Designing a nanobody against a Clostridium PIN domain

The target is a PIN domain-containing protein from Clostridium. Its site is a mostly helical surface mixing greasy and charged side chains.

Target sequence: MTYNGKYDCLILDADIYYKLVQFEDINAFVKIIDNITDKAYIHEYVYKEEILTKREQLEQLIAVKKLEILYPRNILDKIGYSVYKDSFKILCEEYIGLENLCKRHGHLGEVYSLAIAKALSITIFMSDEGGLKPIIKRLLNTGINDINMFRLKNIIHWIRHNPECDITRREAKKIFCYTCSKGNIKNRKRCFDDIWKI

Starting nanobody: QVQLVESGGGLVQPGGSLRLSCVDSRSIDLTLSENWYRQAPGKERELVAALLFNGRAAYADSVKGRFTISRDNAKNTVYLQMRDLKPEDTAVYYCNLLMFGGGGNNPWGQGTQVTVSS

Backbone model:
Amino acid sequence: MTYNGKYDCLILDADIYYKLVQFEDINAFVKIIDNITDKAYIHEYVYKEEILTKREQLEQLIAVKKLEILYPRNILDKIGYSVYKDSFKILCEEYIGLENLCKRHGHLGEVYSLAIAKALSITIFMSDEGGLKPIIKRLLNTGINDINMFRLKNIIHWIRHNPECDITRREAKKIFCYTCSKGNIKNRKRCFDDIWKI
Amino acid sequence: QVQLVESGGGLVQPGGSLRLSCVDSRSIDLTLSENWYRQAPGKERELVAALLFNGRAAYADSVKGRFTISRDNAKNTVYLQMRDLKPEDTAVYYCNLLMFGGGGNNPWGQGTQVTVSS
């Protein structure tokens, strides 16, 4: 068996999607996905409820199979759907907090994505949401098919060591530093330099 | 889509009581919470009470101890029992559901007017 240095599959959230498509001239989403994985997924909830802009590019990526929507009812059997639902409930209780569930919807895409990743044994979750890594470790990981979080900094590090993806240092710096709030730019530039020298 | 019909509003004096009702159409999928919202003129809609999928209730601080949310499964009805009503409780009250796996927004109904005045 021959691996091409790619992950078999990954799932990503809306925030990572937006960060990778923000600069159209770089074409970063396609360049990264073509080289890092055989299949990239988003959850139906993320597709319908969280990615509300950049829809034309989203639909093009789906049409050419660069991104695939997971419809849980279509892909899961009874056991898988039970795992999916139970994982969702635990994350709602322990990460969102049930009293916040009806007040805030910003974390549901992450929770749905992690829940279906658990049910399908998807081990790579691309998300830049701080605080999720210890939640995943405590609530979802058992030592088998553990979910590993791939944050934007991990993507930049991967780009540094995968020049075949055709993203320059300048382009990578633009993605890392200018997709955050303006108040963080000085700190982001310092962090980028640290990531890139490794 | 879920069709929700609110009723039970009216005019009451301060300190009075009302019970609001919401008849829902049942979904075969999990309902994560059944919610009551209110909107006063010129203000944003705010969450008042929620009946959560674990059977517990959550309340806005402004109504804790005065409002109680409950469900009658035989009637497919969610209730908001309001006691010790105050003028600041004056609003249109709406019910809405948060569904598991559902990607679409449930449309808001007409709501039911509650007016608390001396």

Every structure and effect on binding here is computed, not measured. Numbering runs sequentially along each chain, without an antibody scheme. Each mutant is built on and compared with the baseline, the best design so far.

Initially, the nanobody's CDR1 touches target K85 and F88, CDR2 lies against target K89, C92, L98 and L101, and CDR3 reaches target Y81, Y84, F88 and Y112.

1. How, does F100V+G103Y+G104R change binding? Prediction: it erodes binding severely. In CDR3, F100 rests against target Y81, Y84, K85, F88 and Y112, G103 grazes target K48 and E49, and G104's backbone hydrogen-bonds to E49. The mutant cannot be placed reliably, so no single substitution can be blamed.

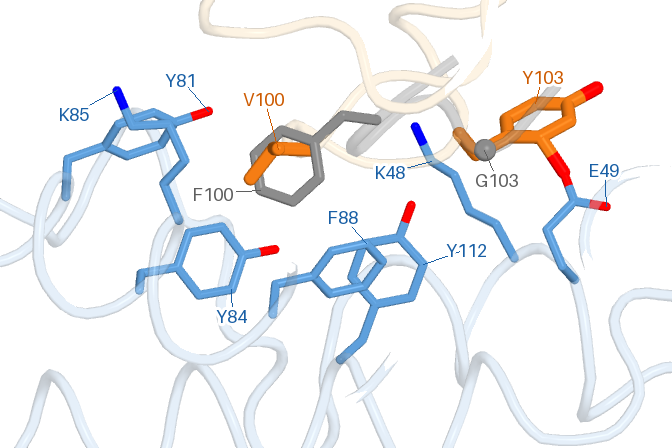
F100V and G103Y near target E49, Y84 and F88, with old side chains gray, new ones orange and target residues blue. Here and below, any dashes link polar atoms that lie close in one sampled model; the text goes by what most predictions agree on, which may be fewer bonds.

2. Up, down or flat: where does binding go after L32I+N35V? Prediction: down. In CDR1, L32 leans on target F88 and N35 brushes target C102. Isoleucine preserves the greasy character, yet the mutant finds no convincing binding position, leaving the cause unclear.

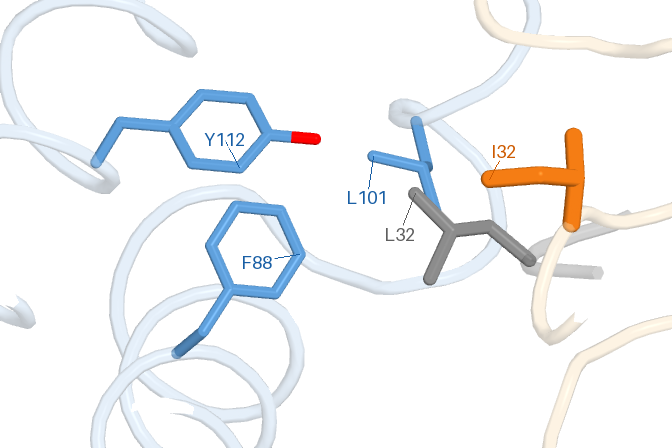
L32I, overlaid on the earlier pose, near target F88, L101 and Y112.

3. Does L32V+L98F+G103Y improve recognition of the target? Prediction: yes, recognition improves. V32 adds target C92 to its F88 contact. In CDR3, F98 extends from target L101 to F88 and L108, while Y103 lies against target H43, E44, Y45 and Y112 and hydrogen-bonds to E44. The rings plausibly cover more nonpolar surface, though the whole nanobody also shifts. All three substitutions enter the baseline.

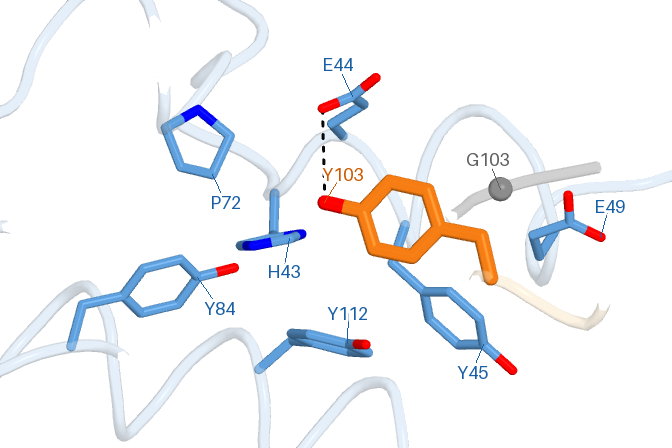
G103Y beside target H43, E44, Y45 and Y112.

4. Would you call T31I+L52S a stronger or weaker binder? Prediction: stronger. Position 31 only skims target K89, before and after. In CDR2, L52 presses on target E93 and L98; serine keeps the L98 contact and hydrogen-bonds to E93. A hydroxyl probably suits that carboxylate better than a hydrocarbon does. Both substitutions are kept.

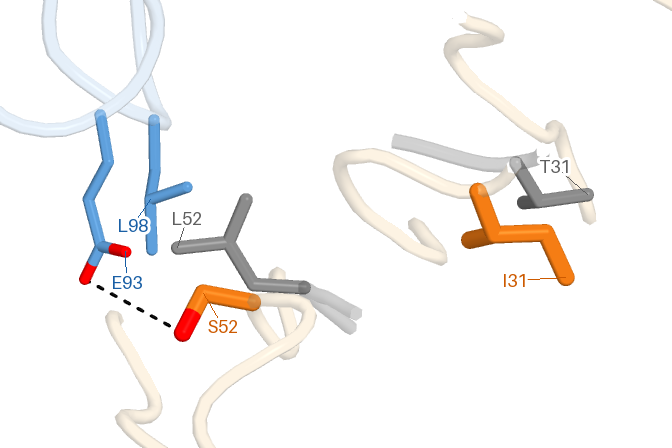
L52S and T31I, with target E93 and L98.

5. Would S52W+Y103V bind better or worse than the baseline? Prediction: worse. W52 reaches target C92, E93, G97 and L101 but gives up the hydrogen bond to E93. V103 touches only target E49, abandoning the tyrosine's broad patch. The added bulk at 52 apparently fails to repay these losses.

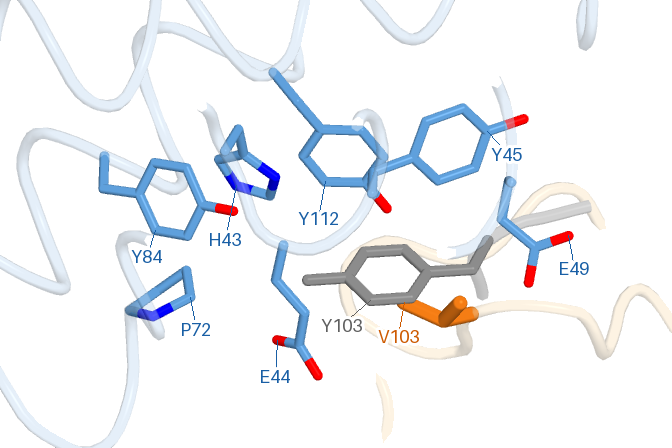
Y103V amid target H43, E44, Y45, E49 and Y112.

6. How would S52G+Y103E change engagement with the target? Prediction: it weakens engagement. Without its hydroxyl, position 52 merely brushes target E93 and L98. E103 makes no lasting contact, and nanobody G101 loses its backbone hydrogen bond to target Y112. Glutamate seems a poor substitute for a ring beside acidic target E44.

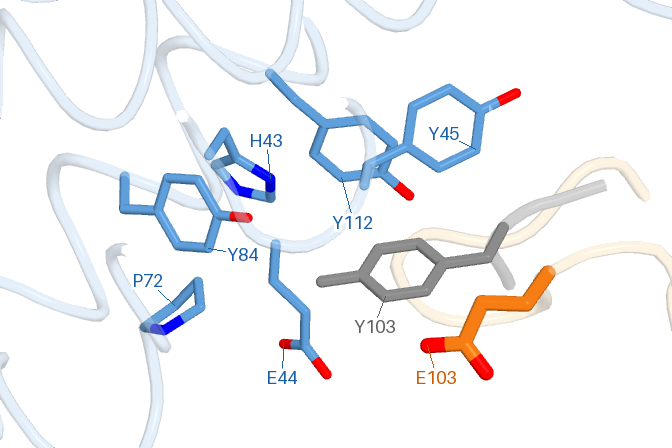
Y103E near target H43, E44, Y45 and Y112.

7. What, briefly, does S33V+N54S+F100V do to binding? Prediction: it leaves binding about as is. V33 in CDR1 settles against target L98 and L101, which serine only grazed. S54 in CDR2 preserves asparagine's hydrogen bond to target E93. V100 keeps target F88 and adds K89, but lets go of Y81, Y84 and K85. Gains and losses may cancel, and the baseline stands.

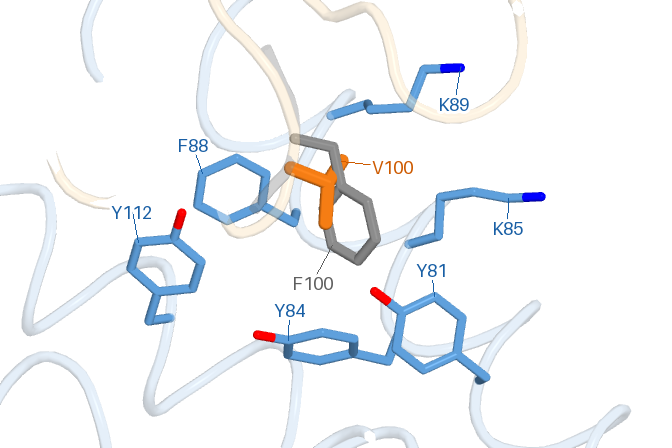
F100V among target Y81, Y84, K85, F88 and K89.

8. Is binding up, down or flat after R56V+F98W? Prediction: sharply down. In CDR2, R56 forms salt bridges with target E93 and E94, which valine cannot replace. W98 retains phenylalanine's contacts, adds target C92 and hydrogen-bonds to the target L101 backbone. The lost charge pairing may hurt, or tryptophan may fit poorly despite touching more.

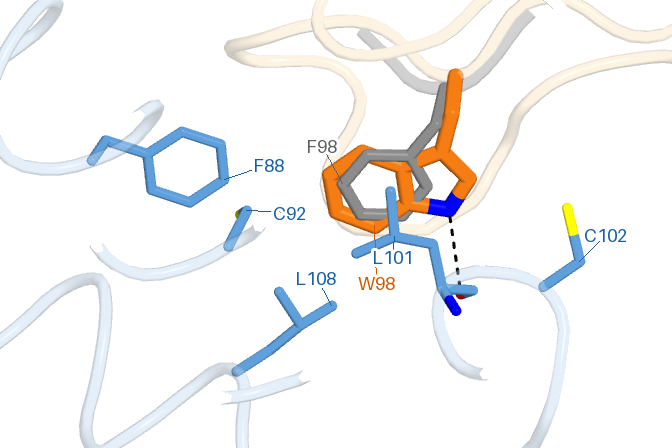
F98W against target F88, C92, L101, C102 and L108.

9. Does D29P+F53R+F100L confer better recognition? Prediction: no, recognition worsens. Proline in CDR1 removes D29's salt bridge to target K85 and its backbone hydrogen bond to target K89. In CDR2, F53 lies on target K89 and I90, whereas arginine hardly reaches K89, perhaps repelled by like charge. L100 keeps phenylalanine's partners and adds target Y112, so suspicion falls on the other two.

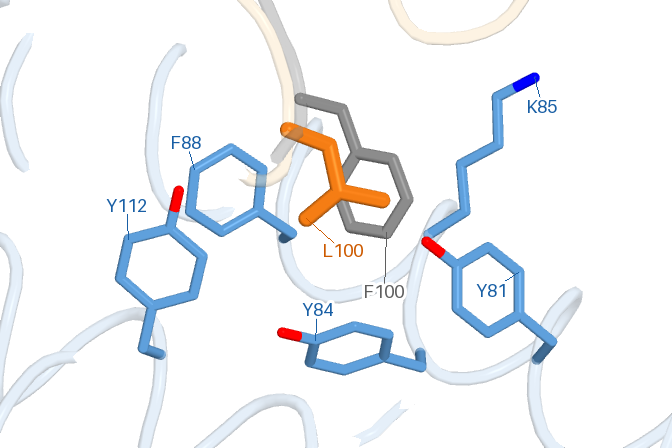
F100L beside target Y81, Y84, K85, F88 and Y112.

10. Is L30S+V32P+N96P a stronger or weaker binder? Prediction: much weaker. In the baseline, V32 sits on target F88 and C92, while L30 and CDR3's N96 only graze target K85 and C102, respectively. No trustworthy complex emerges for the mutant. Two prolines, each restricting the backbone and removing an amide hydrogen, could distort the loops.

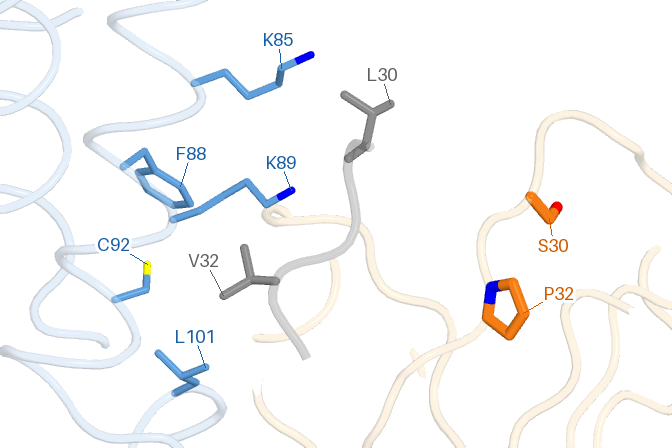
V32P and L30S, overlaid on the earlier pose, near target K85, F88 and C92.

11. Does L30D+A58W bind better or worse than the baseline? Prediction: better. L30's glancing contact with target K85 becomes a salt bridge, placing a second aspartate by that lysine. In CDR2, A58 touches target L98, while tryptophan spans both L98 and E99. Charge matching and wider coverage may each contribute, and both substitutions carry forward.

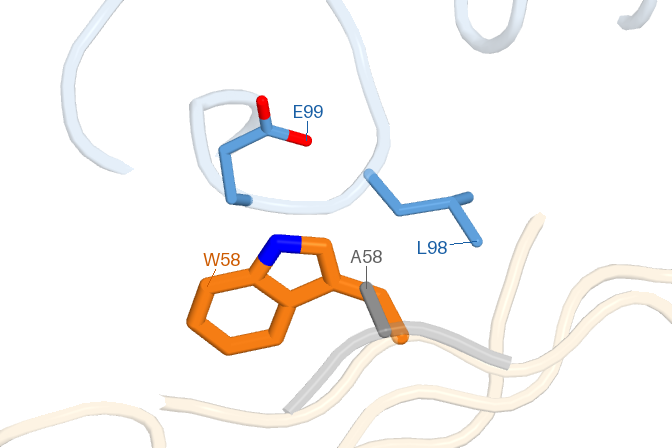
A58W against target L98 and E99.

12. How does S52M+R56N alter engagement? Prediction: engagement is essentially unchanged. M52 adds target E93 to serine's L98 contact, and N56 swaps arginine's salt bridge with E93 for a hydrogen bond. Framework Y37 and L47 pick up target C102. The salt bridge thus seems replaceable in this combination, but the baseline stays.

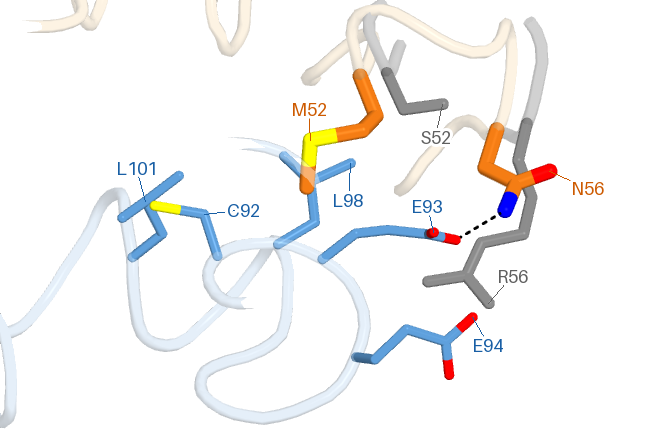
S52M and R56N near target E93, E94 and L98.

13. In short, how does S52K+F53E+G104Y affect binding? Prediction: it erodes binding greatly. K52 lies against target E93 and L98, E53 trades ring packing on target K89 and I90 for a salt bridge to K89, and previously unengaged position 104 hydrogen-bonds to target E44. Meanwhile, nanobody D29, V32 and A50 each lose a contact. The new polar links apparently cannot offset the disturbed fit.

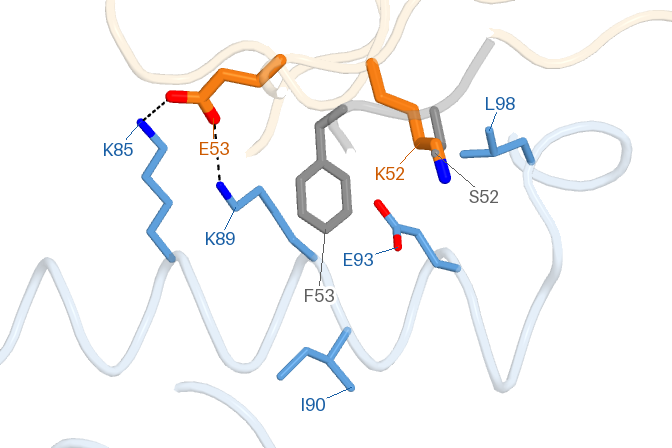
S52K and F53E beside target K89, I90, E93 and L98.

14. Up, down or flat after D29W+G101W? Prediction: down. W29 keeps the backbone hydrogen bond to target K89 but forfeits the K85 salt bridge. W101 scarcely meets target Y112, and glycine's backbone hydrogen bond to it passes to nanobody F100. Neither large ring seems to find a surface to cover.

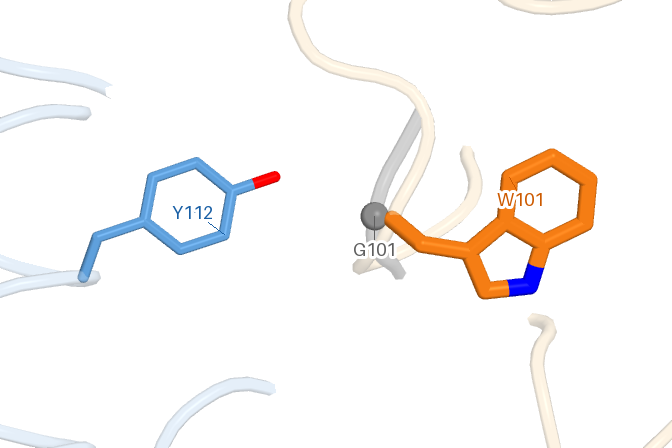
G101W next to target Y112.

15. Is the target recognized better after I28T+N54S+G101M? Prediction: yes, recognition improves. T28 in CDR1 drops a faint contact with target K89, and S54 maintains the hydrogen bond to target E93. M101 keeps glycine's backbone bond to target Y112 while nestling against target P72, R73, Y81 and Y84. This flexible, nonpolar reach is the likeliest benefit, though it is not tested alone. All three join the baseline.

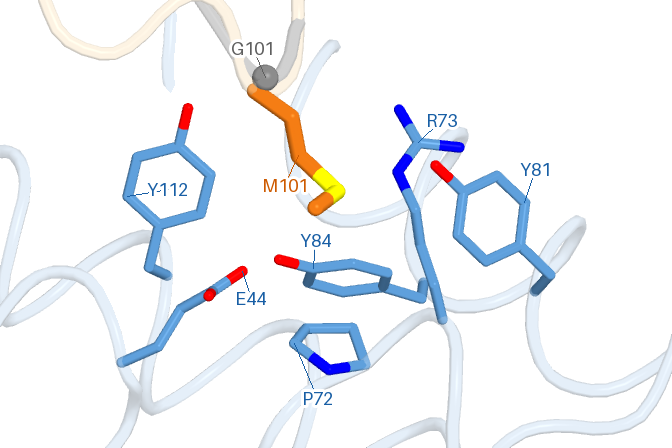
G101M among target P72, R73, Y81, Y84 and Y112.

16. Stronger or weaker: what would you call D30N+S52K+R56K? Prediction: far weaker. N30 reduces the salt bridge with target K85 to a hydrogen bond. K52 bonds to the backbone of target E93 and still touches L98. K56 loses both of arginine's salt bridges, to target E93 and E94. Keeping the positive charge is apparently insufficient, perhaps because lysine lacks arginine's broad bonding tip.

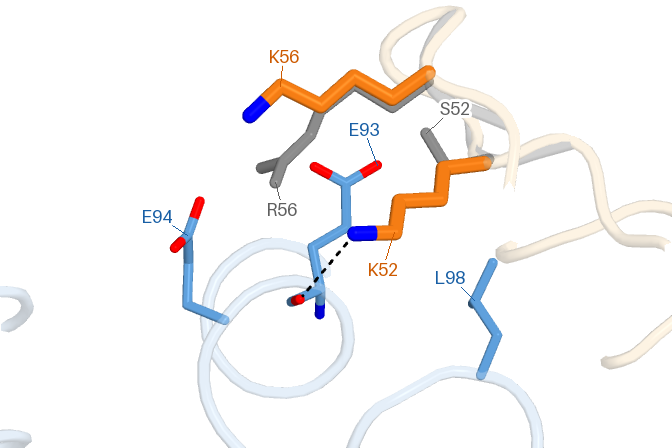
S52K and R56K near target E93, E94 and L98.

17. Would F98W+M101V bind better or worse than the baseline? Prediction: far worse. W98 again hydrogen-bonds to the target L101 backbone but loses C102. Short, branched V101 only grazes target R73, surrendering methionine's packing and the Y112 bond. That loss is a plausible cause, although both mutants carrying W98 fare very poorly.

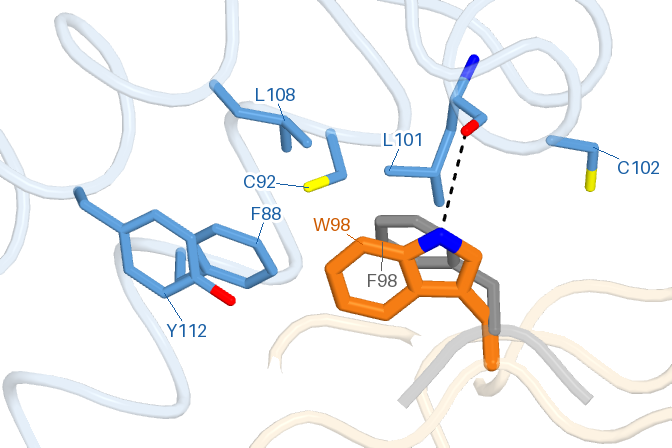
F98W beside target F88, L101, C102 and L108.

18. What would S52N+F53Y do to engagement? Prediction: it weakens engagement. N52 still hydrogen-bonds to target E93 and touches L98, and Y53 still rests on target K89, but neither packs against E93 any longer. Nanobody S54 also loses its hydrogen bond to E93. Even modest enlargements seem to unsettle this cluster.

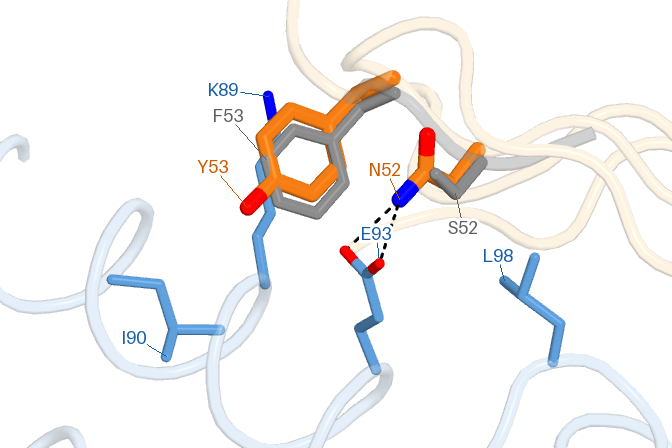
F53Y and S52N near target K89, I90, E93 and L98.

The best design overall is mutant 15, carrying I28T+L30D+T31I+L32V+L52S+N54S+A58W+L98F+G101M+G103Y. It is predicted to bind far better than the starting nanobody, with a confidently modelled interface.

Final sequence: QVQLVESGGGLVQPGGSLRLSCVDSRSTDDIVSENWYRQAPGKERELVAALSFSGRAWYADSVKGRFTISRDNAKNTVYLQMRDLKPEDTAVYYCNLFMFMGYGNNPWGQGTQVTVSS

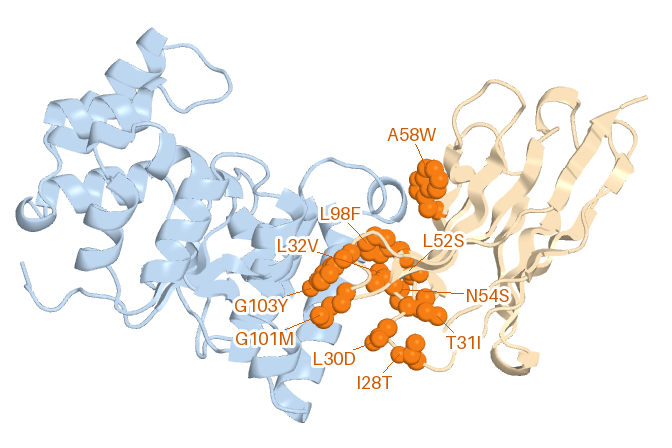
The final complex, with the target pale blue, the nanobody pale orange and side chains that differ from the start as orange spheres.

What does this target want? Since substitutions come in groups, individual preferences remain inferences. In CDR1, the predictions favor aspartates at 29 and 30 facing target K85, and valine at 32 against target F88 and C92. In CDR2, they favor serine at 52, a small hydrogen-bonding residue at 54 and arginine at 56 around target E93 and E94, with phenylalanine at 53 on target K89 and tryptophan at 58 over target L98 and E99. In CDR3, they favor phenylalanine at 98 by target F88, L101 and L108, a hydrophobic residue at 100, methionine at 101 reaching target P72 and Y84, and tyrosine at 103 against target H43 through Y45.

The predictions discourage prolines in these loops, lysine at 52, charged residues at 53, tryptophan at 98 or 101, and giving up the ring at 103. They also suggest that a new hydrogen bond or salt bridge is a poor bargain when it costs existing packing.